# An antibody Fv against the arsenate reductase ArsC

The starting design is an antibody Fv that sits with both chains against ArsC from Hyphomicrobiales. The target sequence may be just one domain of the protein.

Target: MSDQIYNVLFLCTGNSARSILAEAILNRLGAGRFKGYSAGSHPKGVVHPFALELLKNLNYDTSFARSKSWEEFAVPGAPEMDFVFTVCDDAAN

Starting design: VH: EVQLQQSGPVLVKPGASVKISCKASGYIFIFFSMHWVRQSNGKSLEWIGRINPADGDTSYKHNFKDKASLTVDKSSSTAYMELHSLTSEDSAVYYCARTPLDYWGQGTTLTVSS VL: QAVVTQESALTTSPGETVTLTCRSSTGDPADLYSANWVQEKPDHLFTGLIAGTDIQFPGVPARFSGSLIGDKAALTITGAQTEDEAIYFCALRQEYAWVFGGGTKLTVL

Co-folded model of the target and the binder:
Amino acid sequence: MSDQIYNVLFLCTGNSARSILAEAILNRLGAGRFKGYSAGSHPKGVVHPFALELLKNLNYDTSFARSKSWEEFAVPGAPEMDFVFTVCDDAAN
Amino acid sequence: EVQLQQSGPVLVKPGASVKISCKASGYIFIFFSMHWVRQSNGKSLEWIGRINPADGDTSYKHNFKDKASLTVDKSSSTAYMELHSLTSEDSAVYYCARTPLDYWGQGTTLTVSS
Amino acid sequence: QAVVTQESALTTSPGETVTLTCRSSTGDPADLYSANWVQEKPDHLFTGLIAGTDIQFPGVPARFSGSLIGDKAALTITGAQTEDEAIYFCALRQEYAWVFGGGTKLTVL
């Protein structure tokens, strides 16, 4: 496998549901080629319980799941992104 | 829409320095590194280096470490490449392109002539 | 440093399927997992088509696809159009650096 990984950021308002699911799915299905991240413009601070339950029912390890500000990806040492996708998370409003 | 707008063509004498600009719009500038590439004789492409706008971290191809200096101005979303000690062999078209090479600037023609 | 090899020129006709290839001198298939395809049209117009061997960039026409075929990365144009006449570069990413092939000039007659 190449040691070159594409970094993908899923950006949403709350970073509590849809973007967390996208991060998890990409990190499983894209392992070896992609590293997924997620963030919010106005993070809720908690991951929605439904998102956590869905991930557990699909046998994902949920220890990664954290609602966080996109500003964590704007500091020195943060991973450089190759793709940024905006995913609306109206339910987290 | 993503746009990378480069500064205009430059004609200089050997030994000069020039600074080429690349103004980015339509995306969050600090999330993506900016790459610089040159095209010589209208054919071959050669990677020069990249800069991470978030912290100014740079990487250069070995043969460009003393030739090129990359900087950014985050407030204007503009990347710069300064080329030093120019010779006629540096005559080429120079491009900025963001990671992972999806969007490119229109190119800046540099002519170094005695 | 790897050398990236591409066909120098190919000719096709409108409506035909054409495949361009890209090979790394190391022979390691892993080098090709980062293969990008970039199109150069007249007057220095560069546009990214494919990243990561097979990921189509948004807005790129559906007729452009990327794949691995044996020890090569491939760009396939399914149903070539006259506006696809261009030079196509393969680029491999090695850490922060890009290594470009010599480009394939595609003629559509």

Numbering is sequential along each chain and follows no antibody scheme. Heavy F31 and F32 lie against a largely hydrophobic target surface formed by L9, W70, F73, M81 and V84, while light I55 and F57 cover target F34 and F83. Salt bridges join heavy R50 to target E80, light R93 to target D82, and light D54 to target R33.

All structures and outcomes here come from a prediction model, so real binding may differ. Each step applies its swaps to the incumbent, the best design so far.

## 1. Heavy I30→A + light E95→L

The model says these swaps strengthen the interface, and the variant becomes the incumbent. Heavy A30 rests on target A74, as the isoleucine did. Light L95 gives up a backbone hydrogen bond to target Q4, but also removes a negative charge beside target D3. Relief of that repulsion is a plausible cause, though neither swap is tested alone.

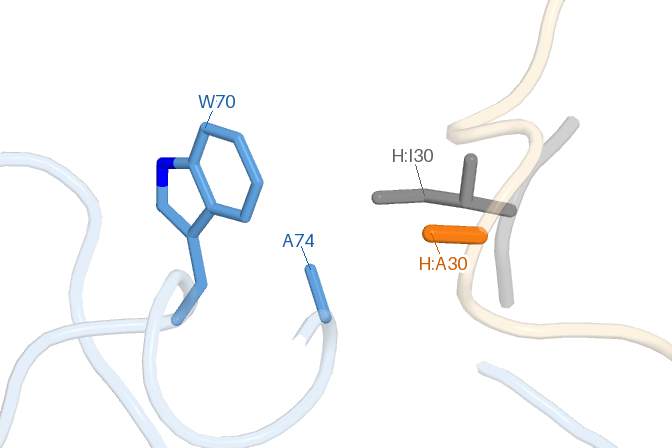
Heavy I30→A, with the old side chain gray, the new one orange, and target W70 and A74 blue. Only one of the repeated predictions is pictured each time, with dashes for its possible hydrogen bonds; some don't hold up in repeat predictions, and the text doesn't count them.

## 2. Heavy F32→Y + light R93→T

This pair is predicted to be very unfavorable for binding and is dropped. The variant cannot be placed reliably, so its contacts are unknown. In the incumbent, heavy F32 lies against target M81, D82 and V84, where an added hydroxyl may fit poorly. Threonine also cannot replace the salt bridge from light R93 to target D82.

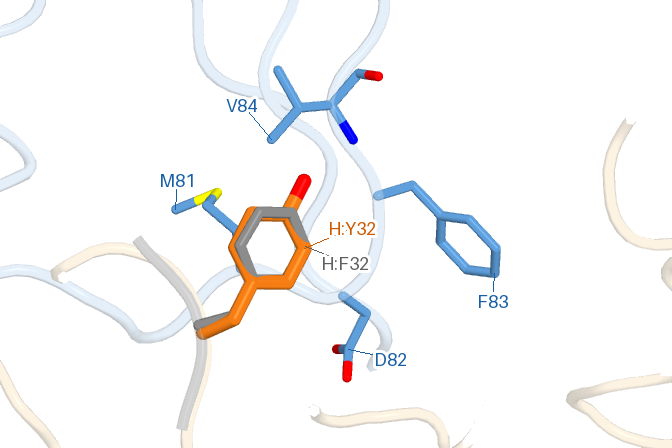
Heavy F32→Y laid onto the earlier design's pose, with target M81, D82, F83 and V84.

## 3. Heavy S33→G + heavy D55→S + light S34→N

With these swaps, computed binding comes out much stronger than for the incumbent, and all are kept. Light N34 retains the serine's contact with target Q4 and adds hydrogen bonds to S2 and Y6, plausibly because its amide reaches farther. Heavy G33 still bonds to target E80, using its backbone. Heavy S55 stays on target P76 while shedding a charge, and neighboring heavy A54 gains contact with target V75. Any of these could contribute.

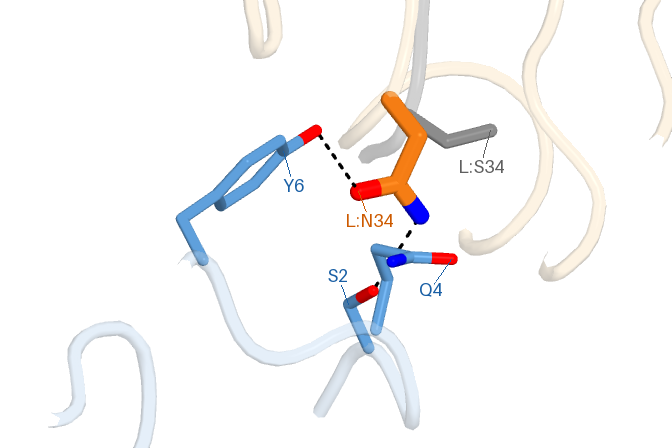
Light S34→N with target S2, Q4 and Y6.

## 4. Heavy F32→S + light D54→M + light R93→Q

The model says this combination greatly weakens the interface, so the incumbent stands. Heavy S32 only grazes the surface that the phenyl ring covered. The neutral light-chain replacements forfeit the salt bridges to target R33 and D82, and light G52 loses its backbone bond to that same arginine. New packing by heavy F31 and P100 apparently cannot compensate.

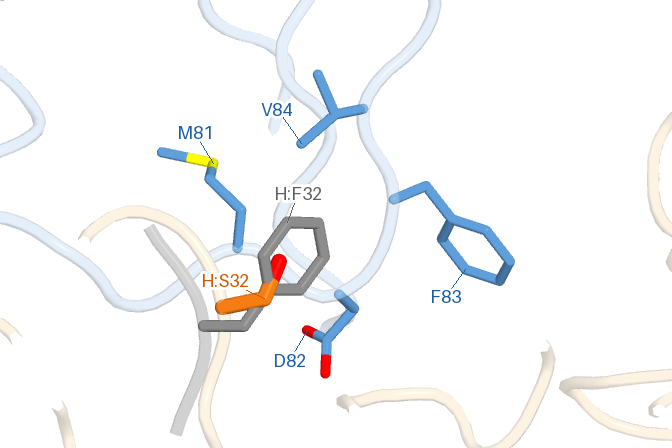
Heavy F32→S with target M81, D82, F83 and V84.

## 5. Light Y33→M + light Q94→H + light A97→S

These swaps are predicted to be favorable for binding and are carried forward. Light Y33 rested on target M1, whereas the methionine only brushes target S2 and R33. Light position 94 remains marginal, light 97 still has no stable contact, and heavy G33 loses its bond to target E80. The contacts do not explain the gain.

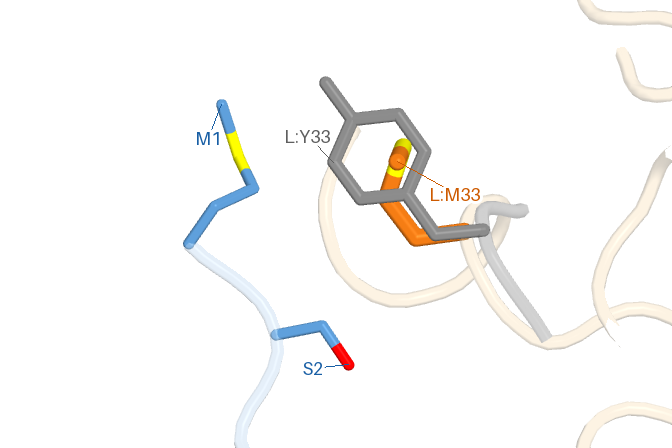
Light Y33→M with target M1 and S2.

## 6. Heavy A30→P + light M33→F + light D54→E

With this set, modelled binding comes out about equal to that of the incumbent, which stays. Heavy P30 keeps the contact with target A74. Light F33 settles against target M1 and S2 and makes a backbone hydrogen bond to target R33. Light E54, despite keeping the charge, loses the salt bridge to that arginine. Gain and loss may cancel.

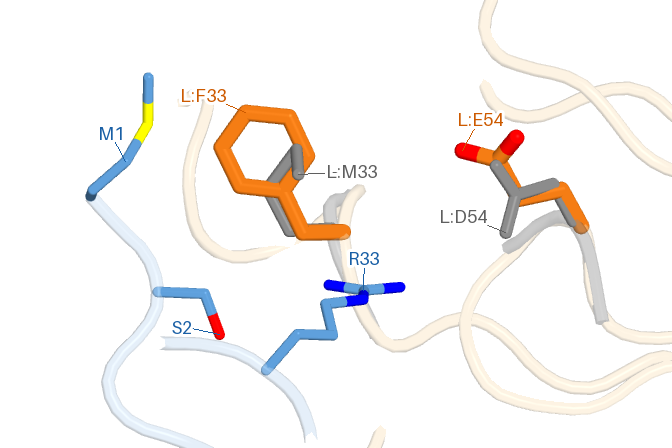
Light M33→F + light D54→E with target M1, S2 and R33.

## 7. Light D54→N + light R93→K

The model says this pair weakens the interface, and it is not kept. Light N54 holds target R33 by a hydrogen bond in place of a salt bridge. Light K93 is still positive but scarcely reaches target D82, suggesting that arginine's length and branched tip matter. A backbone bond that light L95 makes to target Q4 in the incumbent also disappears.

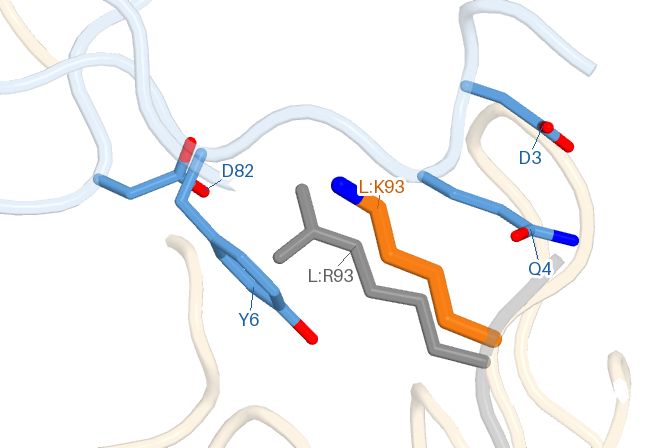
Light R93→K with target D3, Q4, Y6 and D82.

## 8. Light R93→Q + light Y96→H

These swaps are expected to be unfavorable for binding, leaving the incumbent in place. Light Q93 has no charge to pair with target D82, and light L95 again loses its bond to target Q4. Light H96 gives up only a faint contact with target E80. The missing salt bridge seems the likelier cause, and new bonds from heavy G33 and N52 to target E80 do not rescue the variant.

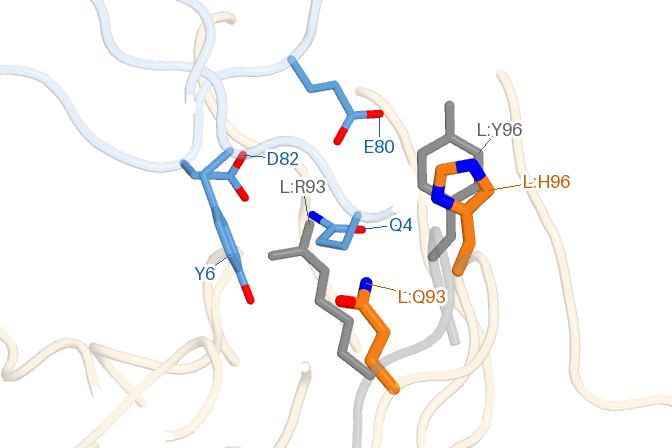
Light R93→Q + light Y96→H with target Q4, Y6, E80 and D82.

## 9. Heavy R50→L + heavy A54→V + heavy T99→I

With these swaps, predicted binding comes out far weaker than for the incumbent, and they are discarded. No dependable pose emerges. Leucine cannot reproduce the salt bridge from heavy R50 to target E80, and heavy T99 sat at the edge of target E80 and D82, so hydrophobic replacements may leave those acids poorly partnered. Valine might also crowd target A74 and V75.

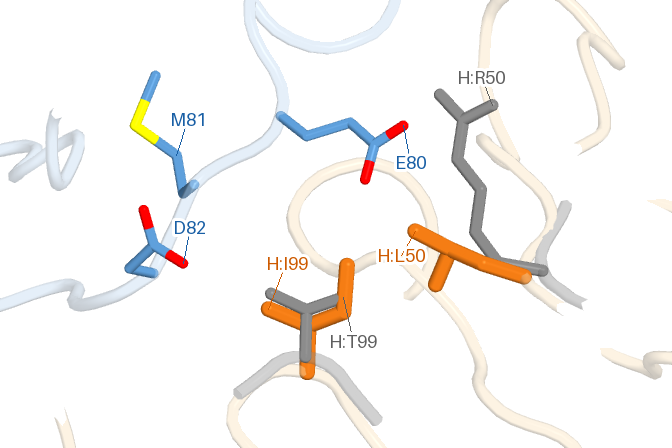
Heavy T99→I + heavy R50→L laid onto the earlier design's pose, with target E80, M81 and D82.

## 10. Heavy F31→L + heavy T99→W + light A30→I

The model says this set sharply weakens the interface, so it is rejected. Heavy L31 keeps target L9 and F73 but loses W70 and the backbone bond to M81. Heavy W99 hydrogen-bonds to target D82 while light R93 loses its salt bridge there, perhaps displaced by the bulky indole. Heavy F32 also comes off target M81. Light position 30 stays peripheral.

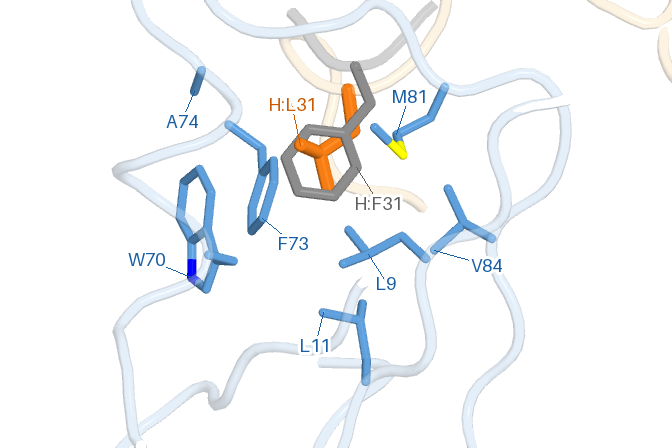
Heavy F31→L with target L9, W70, F73, M81 and their neighbors.

## 11. Heavy G33→S + heavy P100→A

This pair is computed to be strongly unfavorable for binding, and the incumbent holds. Heavy S33 hydrogen-bonds to target E80, which the glycine hardly met, and further hydrogen bonds appear elsewhere. However, heavy A100 largely loses proline's contact with target D82, and light I55 leaves target R33. Proline's packing, or its stiffening of the loop, may matter more than the added bonds.

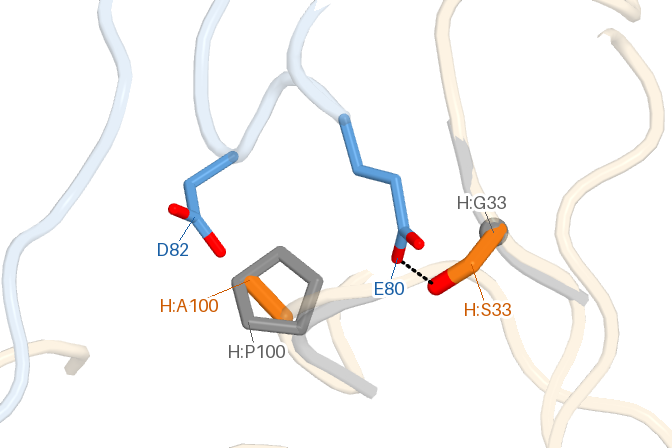
Heavy G33→S + heavy P100→A with target E80 and D82.

## 12. Heavy I28→T + heavy A54→N + light Y96→H

With these swaps, predicted binding comes out roughly level with the incumbent, which is retained. Heavy T28 lies against target W70, as the isoleucine did. Heavy N54 keeps target A74 and V75 and bonds to the backbone of F73, while heavy S55 slips off target P76. Light H96, like the tyrosine, skims target E80. These positions seem to tolerate some polar substitution.

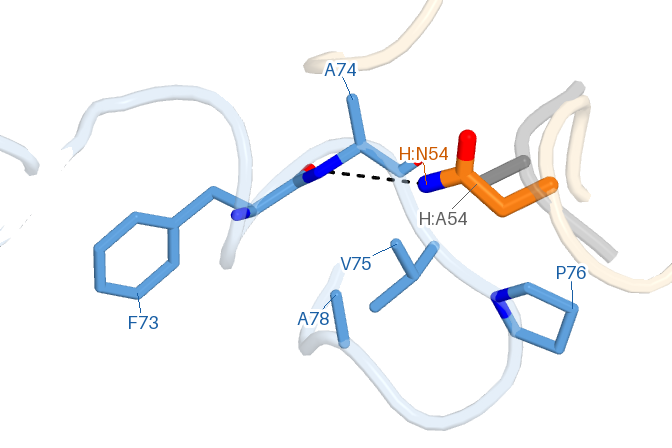
Heavy A54→N with target F73, A74, V75, P76 and A78.

## 13. Heavy I28→G + light Y96→G

The model says the glycines weaken the interface severely, and neither is kept. Heavy G28 no longer covers target W70, and light G96 loses a glancing contact with target E80. Farther away, light I55 comes off target F83 and light R93 off target Q4. Such scattered losses suggest that glycine loosens the loops as well as removing side chains.

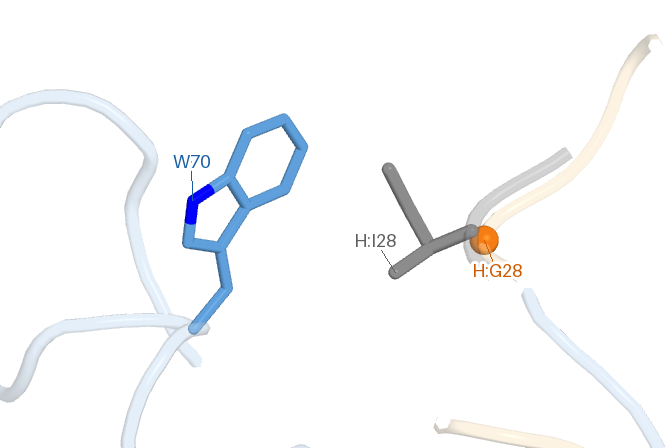
Heavy I28→G with target W70.

## 14. Heavy F31→M + light N34→E + light D54→Q

This combination is predicted to be highly unfavorable for binding and is set aside. Heavy M31 preserves the phenylalanine's contacts, though not necessarily its fit. Light E34 still bonds to target Y6 but loses S2, and light Q54 abandons the salt bridge to target R33. The visible losses lie in the light chain, but the methionine cannot be cleared.

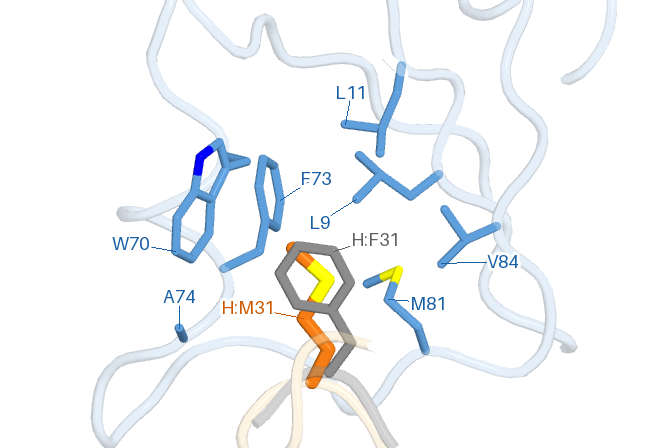
Heavy F31→M with target L9, W70, F73, M81 and nearby residues.

## 15. Heavy A54→E + heavy P100→D

With this pair, modelled binding comes out much weaker, and the incumbent is unchanged. Heavy E54 retains target A74 and V75 and extends to P76. Heavy D100 still meets target D82, but now sets one carboxylate beside another. That repulsion and the loss of the proline ring are likely causes, consistent with step 11.

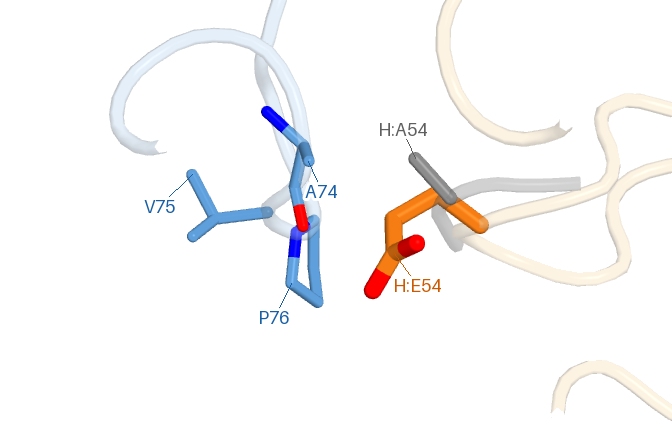
Heavy A54→E with target A74, V75 and P76.

## 16. Heavy F31→S + light I55→F + light L95→E

The model says these swaps greatly weaken the interface, and they are not adopted. The pose is too uncertain to read. Serine is probably too small and polar to replace heavy F31 against target L9, W70 and F73. Light F55 may crowd the isoleucine's site by target F34 and F83, and light E95 restores the charge that once sat near target D3.

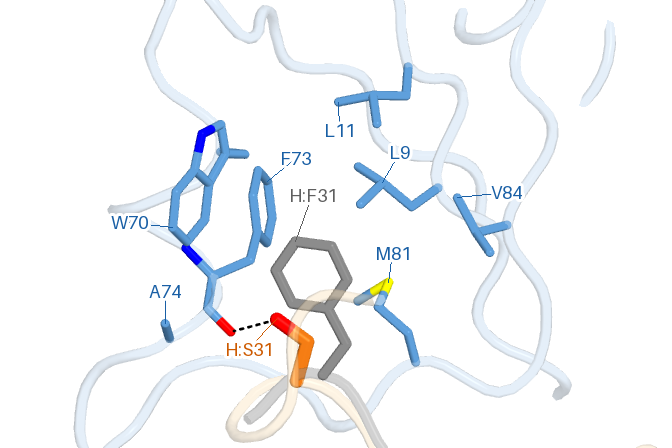
Heavy F31→S with target L9, W70, F73, M81 and surrounding residues.

## The final design and what the target wants

The best design comes from step 5 and carries the swaps of steps 1, 3 and 5. It is predicted to bind far better than the start, with a confidently modelled interface.

Final design: VH: EVQLQQSGPVLVKPGASVKISCKASGYIFAFFGMHWVRQSNGKSLEWIGRINPASGDTSYKHNFKDKASLTVDKSSSTAYMELHSLTSEDSAVYYCARTPLDYWGQGTTLTVSS VL: QAVVTQESALTTSPGETVTLTCRSSTGDPADLMNANWVQEKPDHLFTGLIAGTDIQFPGVPARFSGSLIGDKAALTITGAQTEDEAIYFCALRHLYSWVFGGGTKLTVL

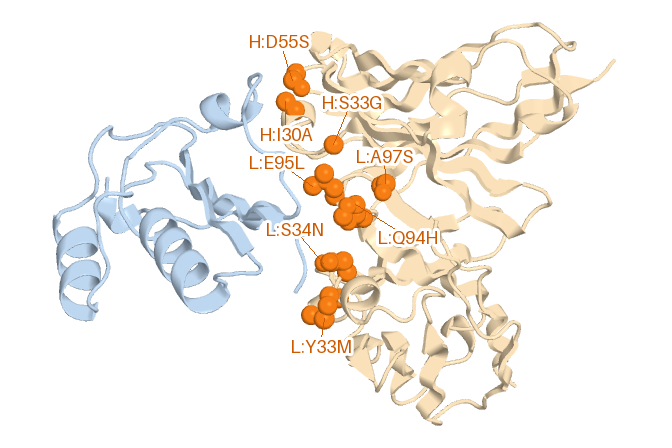
The whole final complex, with the target pale blue, the binder pale orange, and side chains that differ from the start as orange spheres.

The predictions favor hydrophobic cover from both chains: phenylalanines at heavy 31 and 32 against target L9, W70, F73, M81 and V84, with light I55 and F57 around target F83. They also favor keeping heavy R50, light R93 and light D54 opposite target E80, D82 and R33, respectively, and heavy P100 against target D82. Near the target's N-terminus, the preferred design has a neutral amide at light 34 and an uncharged residue at light 95. Heavy 28, 30 and 54 appear more permissive, although heavy 28 seems to need a side chain that reaches target W70.

The predictions argue against acids beside target D3 or D82, shrinking the central aromatics, and large hydrophobic residues at heavy 99. Matching charge alone does not preserve a modelled salt bridge, and extra hydrogen bonds need not offset lost packing. Because every step combines swaps, each of these preferences remains an inference.